The target was a RelE/ParE family plasmid stabilization system protein from Bacillota, possibly a single domain of it.

Target sequence: MFSLKLSSPSKEYFENLKTYLLAKFGEKVKKEVLAREEEKLDNLKSFPYLGIKAAKFSELLNGYYVLIDKYEYIFYRVDKKEKIIYIELILSTKEDLIQKIQNYFH

Its site centered on a loop bearing Phe47, Tyr49, Leu50, Gly51, Ile52 and Lys53, which offered both hydrophobic side chains and exposed backbone. Helical residues, including Asn43 and Lys56, and strand residues, including Leu67 and Ile68, bordered it. A 70-residue minibinder covered this surface mainly with its second and third helices.

Starting binder sequence: MKEERLRELEEKFATVTGNPLFASQLEMMIDLGDYENAIKFLREAAKMGPRAREVAEALIEILEEALEEQ

Backbone model:
């Protein structure tokens, strides 16, 4: 089973999500949504190849994978030797994907 | 490729795994021609139980045949 390590931007994404959900919807909804997000990432510990090979979308993403759902893109890479999943960048589907990818993966 | 059979099996895969994210990611892998990754994922999913294994093995057979035709 793999372990997860989140990048600083990915940690910031979740802190912002926590604050937004609490302010907008309250503690119960915040806990429910965060539990779903945690389960989503936990799936990668057992299924590292659940994401799509990201190179199919851009050469900048060679060696990365992306989980795609209705609300977000989760870009990650797999270190098979150390058994670590590196969560590199998480973007809402409402963000400028091309600009954010270029800024992070250049 | 047996497209109707693939869609039937993809729906069954969502049911037997209880995870619609797994089914949607598998569908995207197949649509993008990422068959080797789909097979890796399906081998892992087959370990979830005998119903998941049955569906995953059927999908793997179709995808392996598609790879041989390339």
């Amino acid at each position: 089973m793999f372990s997860l390590k989140l990048s600083s931007p990915s940690k910031e994404y979740f802190e912002n999500l926590k604050t937004y959900l609490l302010a907008k919807f309250g503690e119960k909804v915040k806990k429910e949504v965060l539990a779903r997000e945690e389960e989503k990432l936990d799936n990668l510990k057992s299924f590292p190849y659940l994401g799509i090979k990201a190179a199919k979308f851009s050469e900048l993403l060679n060696g990365y994978y992306v989980l795609i759902d209705k609300y977000e893109y989760i870009f990650y890479r797999v270190d098979k030797k150390e058994k670590i999943i590196y969560i590199e960048l998480i973007l809402s589907t409402k963000e400028d994907l091309i600009q954010k990818i270029q800024n992070y993966f250049h | 490729m047996k497209e109707e059979r693939l869609r039937e099996l993809e729906e069954k895969f969502a049911t037997v795994t209880g995870n619609p994210l797994f089914a949607s990611q598998l569908e995207m892998m197949i649509d993008l021609g990422d068959y080797e990754n789909a097979i890796k994922f399906l081998r892992e999913a087959a370990k979830m139980g005998p119903r998941a294994r049955e569906v995953a093995e059927a999908l793997i057979e179709i995808l392996e045949e598609a790879l041989e035709e390339q």

All structures, and all gains, losses and ties, were computational estimates rather than measurements. Each variant was built on and compared with the parent, the best design up to that point.

Met28→Phe/Leu32→Tyr altered two residues of binder helix 2. Both had rested on target Ile52, and Met28 also on Ile68. The predicted outcome for target engagement was a loss, and the starting design remained the parent. The variant could not be placed reliably. Two neighboring rings may have crowded Ile52, but neither mutation was tested alone.

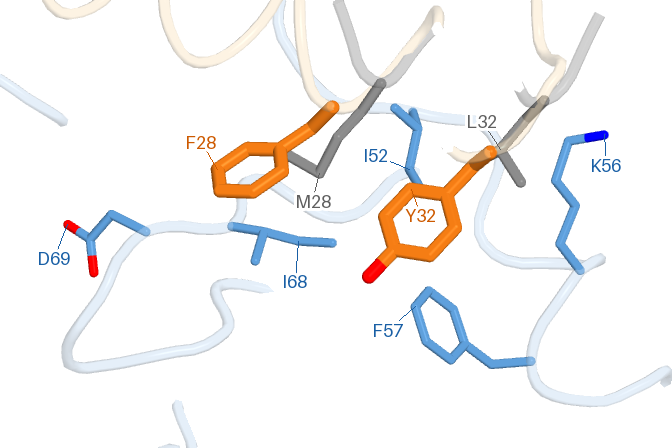
Met28→Phe/Leu32→Tyr near target Ile52, Lys56 and Ile68, with old side chains in gray, new ones in orange and target residues in blue. These views use one predicted model apiece and draw its polar contacts as dashes; some don't hold up in repeat predictions, and the text doesn't count them.

Asn37→Thr replaced a helix 3 residue that hydrogen-bonded to the backbone of target Tyr49 and Gly51. This variant was expected to come out ahead, and it became the parent. Thr37 gave up those bonds and lay against target Tyr49 and Tyr65, whose rings plausibly suited its methyl group. Binder Leu21 also reached target Leu50, and binder Gln25 moved its backbone hydrogen bond from Ile68 to Leu50.

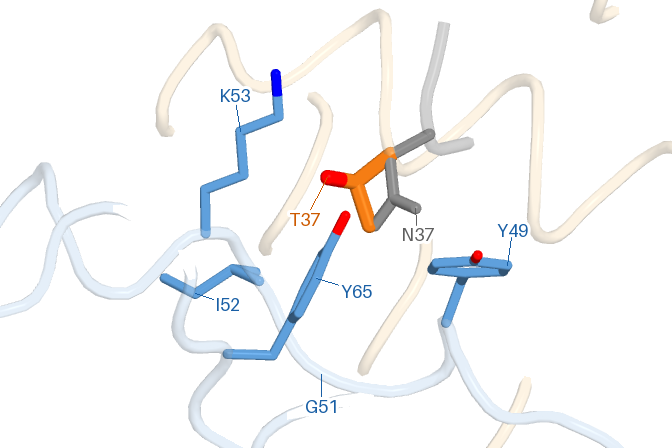
Asn37→Thr beside target Tyr49, Gly51 and Tyr65.

Ala45→His enlarged a helix 3 residue that only grazed target Phe47. Put simply, the mutation made the modelled binder stick far less tightly, and it was dropped. No dependable complex emerged, perhaps because imidazole did not fit the space that alanine occupied.

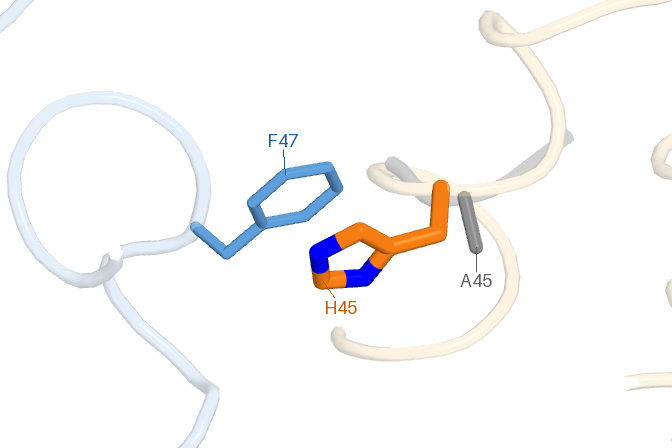
Ala45→His near target Phe47, with the variant overlaid on the parent's pose.

Met29→Glu put an acid in helix 2, where methionine had lain across target Leu50 and Ile52. The variant was predicted to be a far worse binder than the parent and was discarded. Its position on the target was uncertain. A carboxylate would probably be poorly accommodated between hydrophobic side chains and the loop's backbone carbonyls, to which it cannot donate hydrogen bonds.

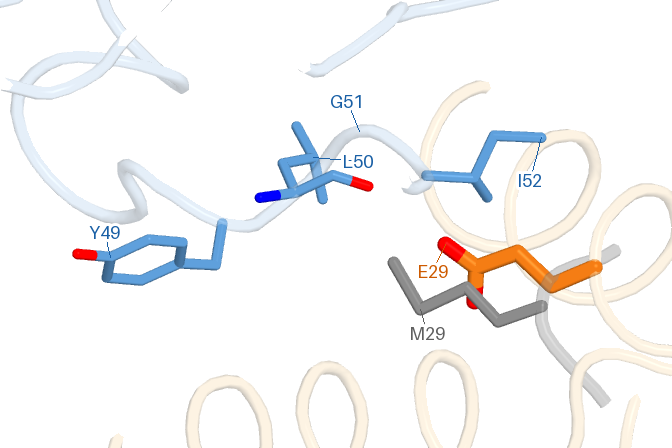
Met29→Glu facing target Tyr49, Leu50, Gly51 and Ile52.

Asp34→Tyr changed a binder loop residue that contacted target Lys53 and hydrogen-bonded to its backbone. Carrying this mutation, the binder was expected to attach far less firmly, so Asp34 stayed. No convincing binding mode was found. A bulky, neutral ring probably could not replace a short hydrogen-bond acceptor next to the target's lysines.

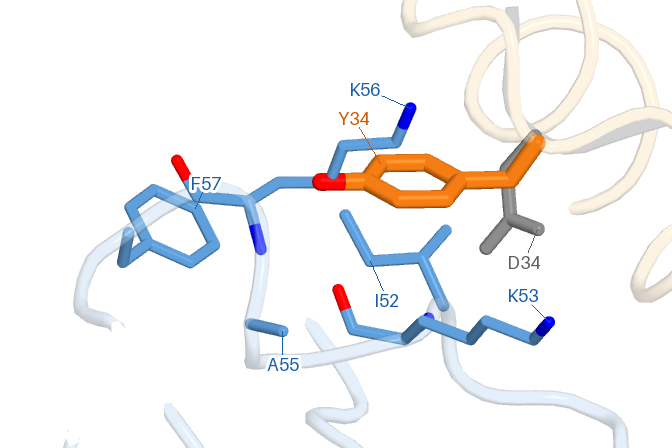
Asp34→Tyr near target Lys53 and Lys56, with the variant overlaid on the parent's pose.

Met29→Lys introduced a base at the position covering target Leu50 and Ile52. Upon this mutation, the complex was predicted to form far more readily, and the variant became the parent. Lys29 hydrogen-bonded to the backbone of target Tyr49, Leu50 and Gly51 while keeping contact with Ile52. Its hydrocarbon stem apparently stood in for methionine, and its amine supplied the donors that both methionine and glutamate lacked. The gain came despite binder Lys40 now lying near the like-charged target Lys80. Binder Gln25 returned its hydrogen bond to Ile68.

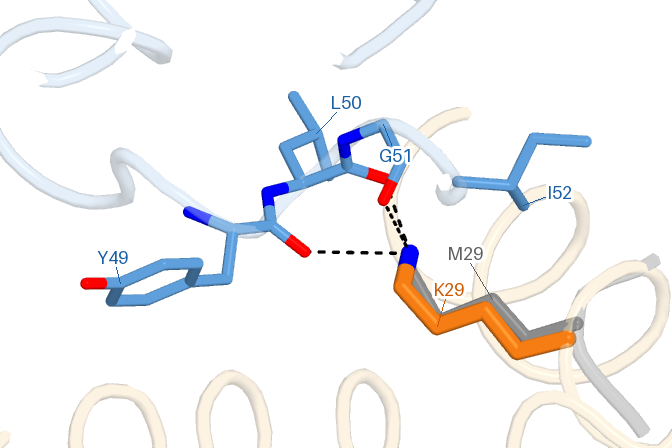
Met29→Lys facing target Tyr49, Leu50, Gly51 and Ile52.

Gln25→Asn shortened a helix 2 residue that touched target Leu50 and Leu67 and bonded to the Ile68 backbone. The computed effect on engagement was essentially nil, and the parent was retained. Asn25 kept the Leu50 contact and the hydrogen bond. Binder Leu21 took over the contact with Leu67, while binder Met28 lost Ile52. Either amide length seemed adequate.

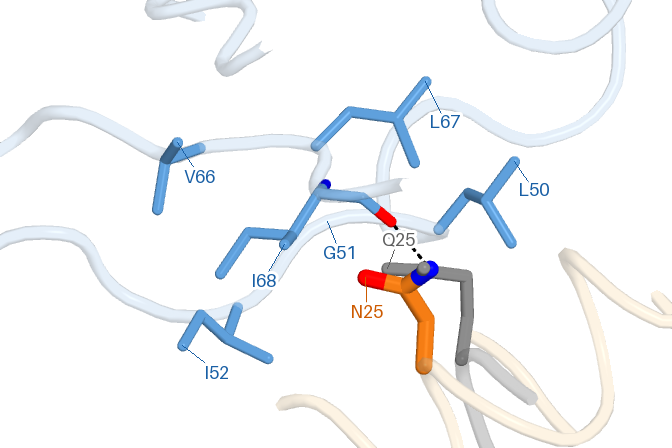
Gln25→Asn beside target Leu50, Leu67 and Ile68.

Glu36→Asn/Met48→Gln changed two helix 3 residues. Glu36 had formed a salt bridge with target Lys53, and Met48 had leaned on target Phe47. The variant was predicted to fall far behind the parent and was set aside. It had no well-defined placement. Losing the charge pair, making a hydrophobic contact polar, or both could have been responsible.

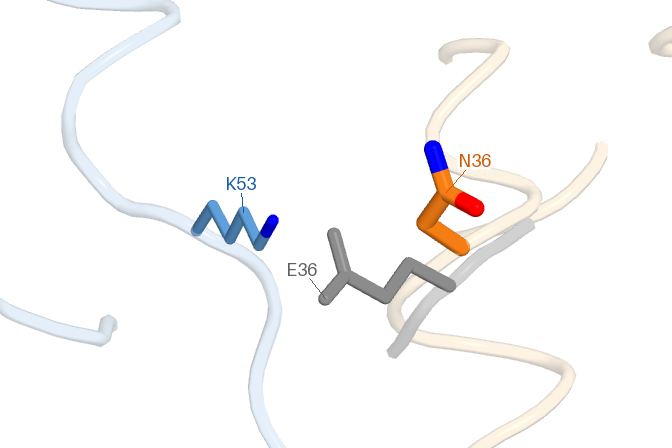
Glu36→Asn, from the Glu36→Asn/Met48→Gln variant, near target Lys53.

Leu32→Phe/Glu36→His replaced a binder leucine that scarcely reached target Ile52 and Lys56, along with the glutamate paired with Lys53. In short, the modelled binder held on far less tightly, and the pair was not kept. Phe32 made fuller contact with Ile52 and Lys56, but His36 only brushed Lys53. The missing salt bridge was the likelier cause, since histidine has no negative charge to offer.

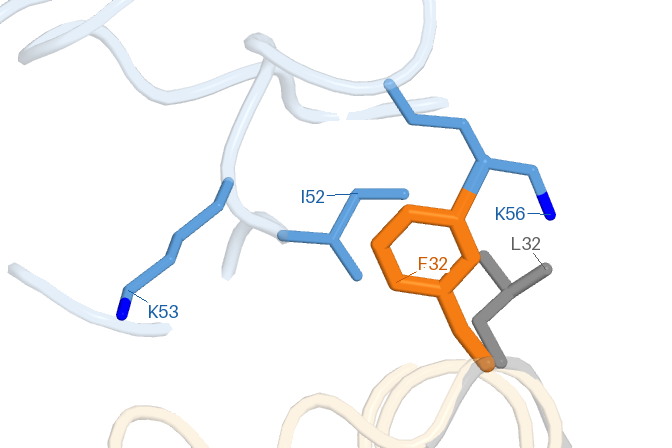
Leu32→Phe, from the Leu32→Phe/Glu36→His variant, near target Ile52, Lys53 and Lys56.

Leu32→Ala/Glu44→Tyr trimmed the same loosely engaged leucine and exchanged a helix 3 residue lying against target Phe47. The variant was computed to be a far poorer binder, leaving the parent unchanged. It could not be positioned with any certainty. Alanine may have left Ile52 uncovered, or tyrosine may have crowded Phe47, but their effects were not separable.

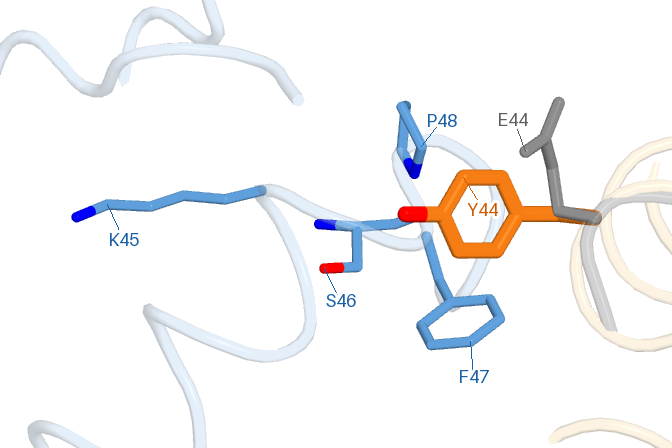
Glu44→Tyr, from the Leu32→Ala/Glu44→Tyr variant, near target Ser46 and Phe47, overlaid on the parent's pose.

Leu32→Phe/Glu64→Lys combined a ring at the edge of target Ile52 and Lys56 with a charge reversal in binder helix 4, where Glu64 had no persistent target contact. With these mutations, the binder was expected to attach more firmly, and the variant became the parent. Phe32 settled against both target residues, and its backbone hydrogen-bonded to Lys56, whereas Lys64 stayed clear of the interface. Better coverage by the ring was a plausible explanation, although a contribution from Lys64 could not be excluded. The result also pointed to His36 as the liability in the earlier pairing.

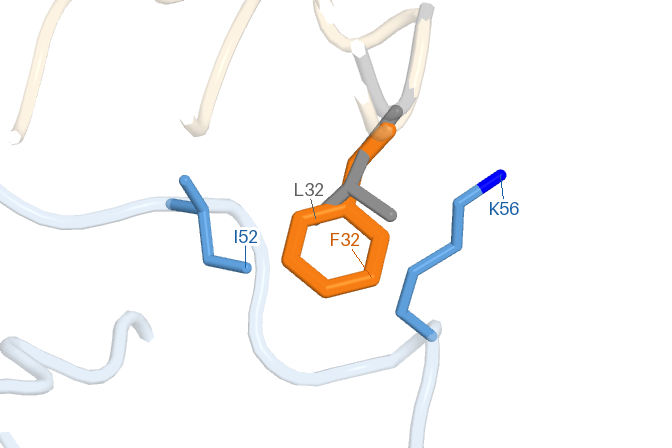
Leu32→Phe, from the Leu32→Phe/Glu64→Lys variant, beside target Ile52 and Lys56.

Leu21→His/Met28→Ser made two helix 2 residues polar. Leu21 had contacted target Leu50, and Met28 had covered target Ile52 and Ile68. The complex was predicted to form far less readily, and both mutations were discarded. No trustworthy arrangement was obtained, consistent with lost hydrophobic cover at either or both positions.

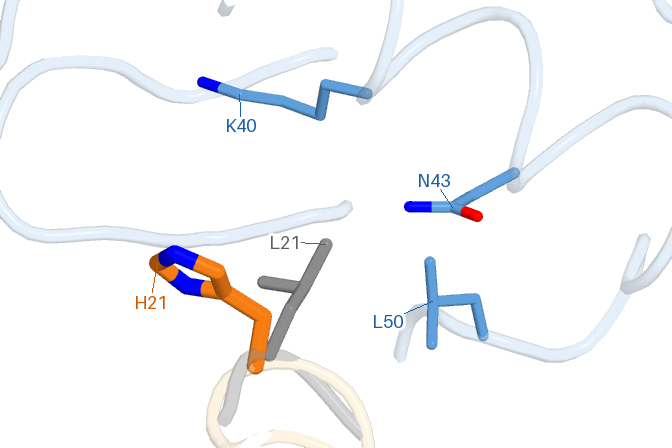
Leu21→His, from the Leu21→His/Met28→Ser variant, near target Lys40, Asn43 and Leu50, overlaid on the parent's pose.

Glu11→Lys/Phe32→Tyr reversed a helix 1 charge away from the interface and added a hydroxyl to the ring on target Ile52 and Lys56. Predicted engagement was about the same, so the parent stood. Tyr32 reproduced the contacts of phenylalanine, including the backbone hydrogen bond, and Lys11 made no lasting contact. Either ring thus appeared acceptable, which cast more suspicion on Phe28 in the earlier Met28→Phe/Leu32→Tyr variant, although that had a different parent.

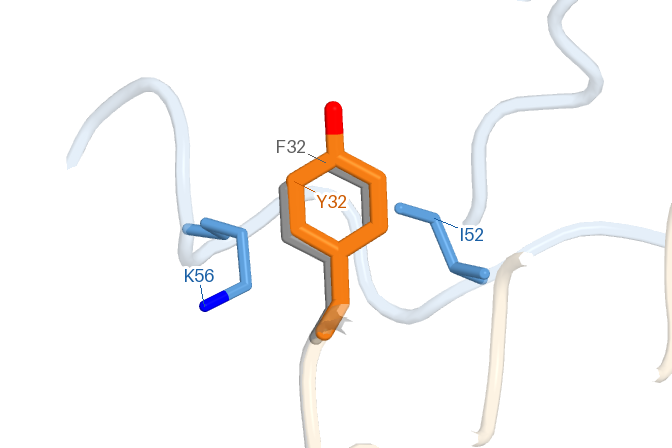
Phe32→Tyr, from the Glu11→Lys/Phe32→Tyr variant, beside target Ile52 and Lys56.

Phe22→Leu/Gln25→Asn reduced two helix 2 side chains. Phe22 had spanned target Asn43, Phe47 and Leu50, while Gln25 had touched Leu50 and Leu67 and bonded to the Ile68 backbone. This variant was expected to come out ahead and was adopted as the parent. Leu22 retained only Phe47 and Asn25 only Leu50, and binder Phe32 lost its hydrogen bond. However, binder Asn19 now hydrogen-bonded to target Asn43, and binder Leu21 gained target Lys40 and Asn43. The smaller residues may have let this end of the helix settle closer. Gln25→Asn alone had been neutral in an earlier parent, which suggested, without establishing, a role for Leu22.

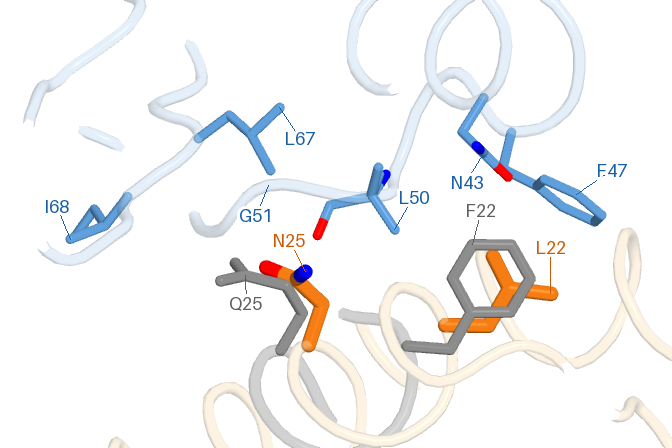
Phe22→Leu/Gln25→Asn near target Asn43, Phe47, Leu50 and Ile68.

Leu21→Asn replaced the binder residue now nestled against target Lys40, Asn43 and Leu50. The mutation left the modelled binder sticking far less tightly and was rejected. Asn21 made only glancing contact with Asn43 and Leu50. Binder Glu36 also lost its packing against target Lys53, although Phe32 regained its bond to Lys56. A small amide probably could not supply the nonpolar surface that leucine had presented.

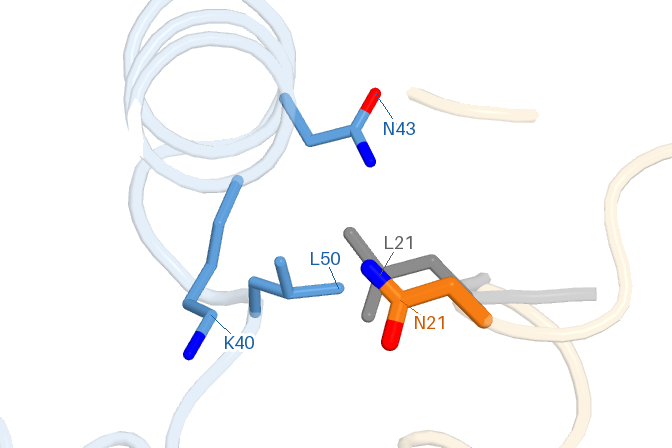
Leu21→Asn near target Lys40, Asn43 and Leu50.

Asn25→Phe/Lys29→Ala changed two helix 2 residues over target Leu50. Lys29 had also touched Ile52 and bonded to the backbone of Tyr49, Leu50 and Gly51. The variant was predicted to be a far weaker binder, and the parent was kept. Its placement was unresolved. Alanine could not make the lysine's hydrogen bonds, a likely cost, but crowding by Phe25 may also have contributed.

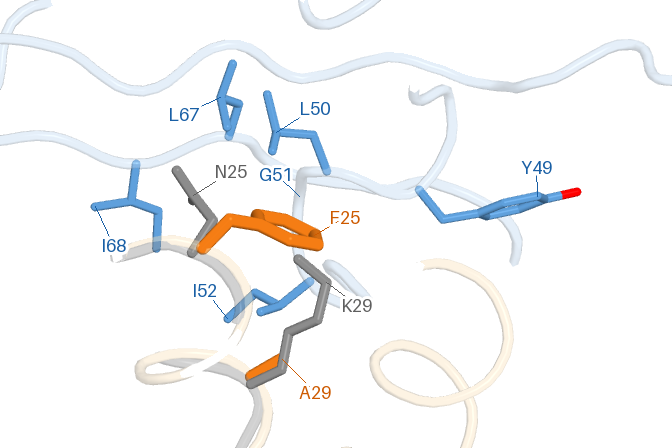
Asn25→Phe/Lys29→Ala near target Tyr49, Leu50, Gly51 and Ile52, with the variant overlaid on the parent's pose.

The best design overall carried Phe22→Leu/Gln25→Asn/Met29→Lys/Leu32→Phe/Asn37→Thr/Glu64→Lys. It was predicted to bind far better than the starting design, and its interface was modelled with confidence.

Final binder sequence: MKEERLRELEEKFATVTGNPLLASNLEMKIDFGDYETAIKFLREAAKMGPRAREVAEALIEILKEALEEQ

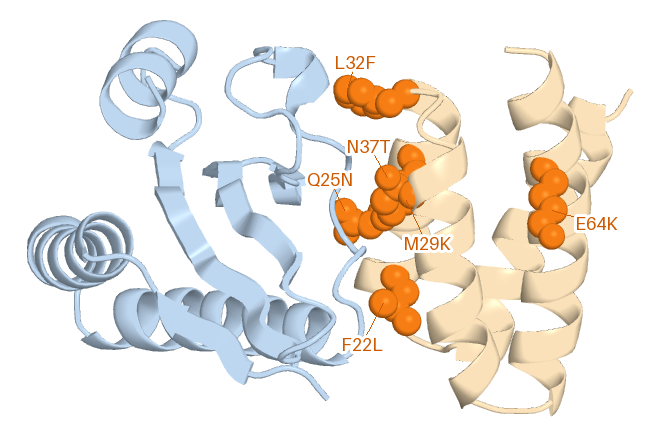
The final complex, with the target in pale blue, the binder in pale orange and side chains that differ from the start as orange spheres.

Taken together, the predictions favored a binder that covered the target loop's hydrophobic side chains while hydrogen-bonding to its backbone. The clearest preference was for lysine at binder position 29, serving target Tyr49, Leu50 and Gly51. Single mutations also supported leucine at 21, against target Lys40, Asn43 and Leu50, threonine at 37, against Tyr49 and Tyr65, and aspartate at 34, beside Lys53. Either amide served at 25. Evidence from paired mutations favored an aromatic ring at 32, methionine at 28 and a salt-bridging glutamate at 36. Target Phe47 was enclosed by binder Leu22, Phe41, Glu44 and Met48, with little apparent room to enlarge Ala45. The predictions argued against an acid at 29, polar residues at 21, bulky rings at 34 or 45 and, less directly, removing the negative charge that met target Lys53.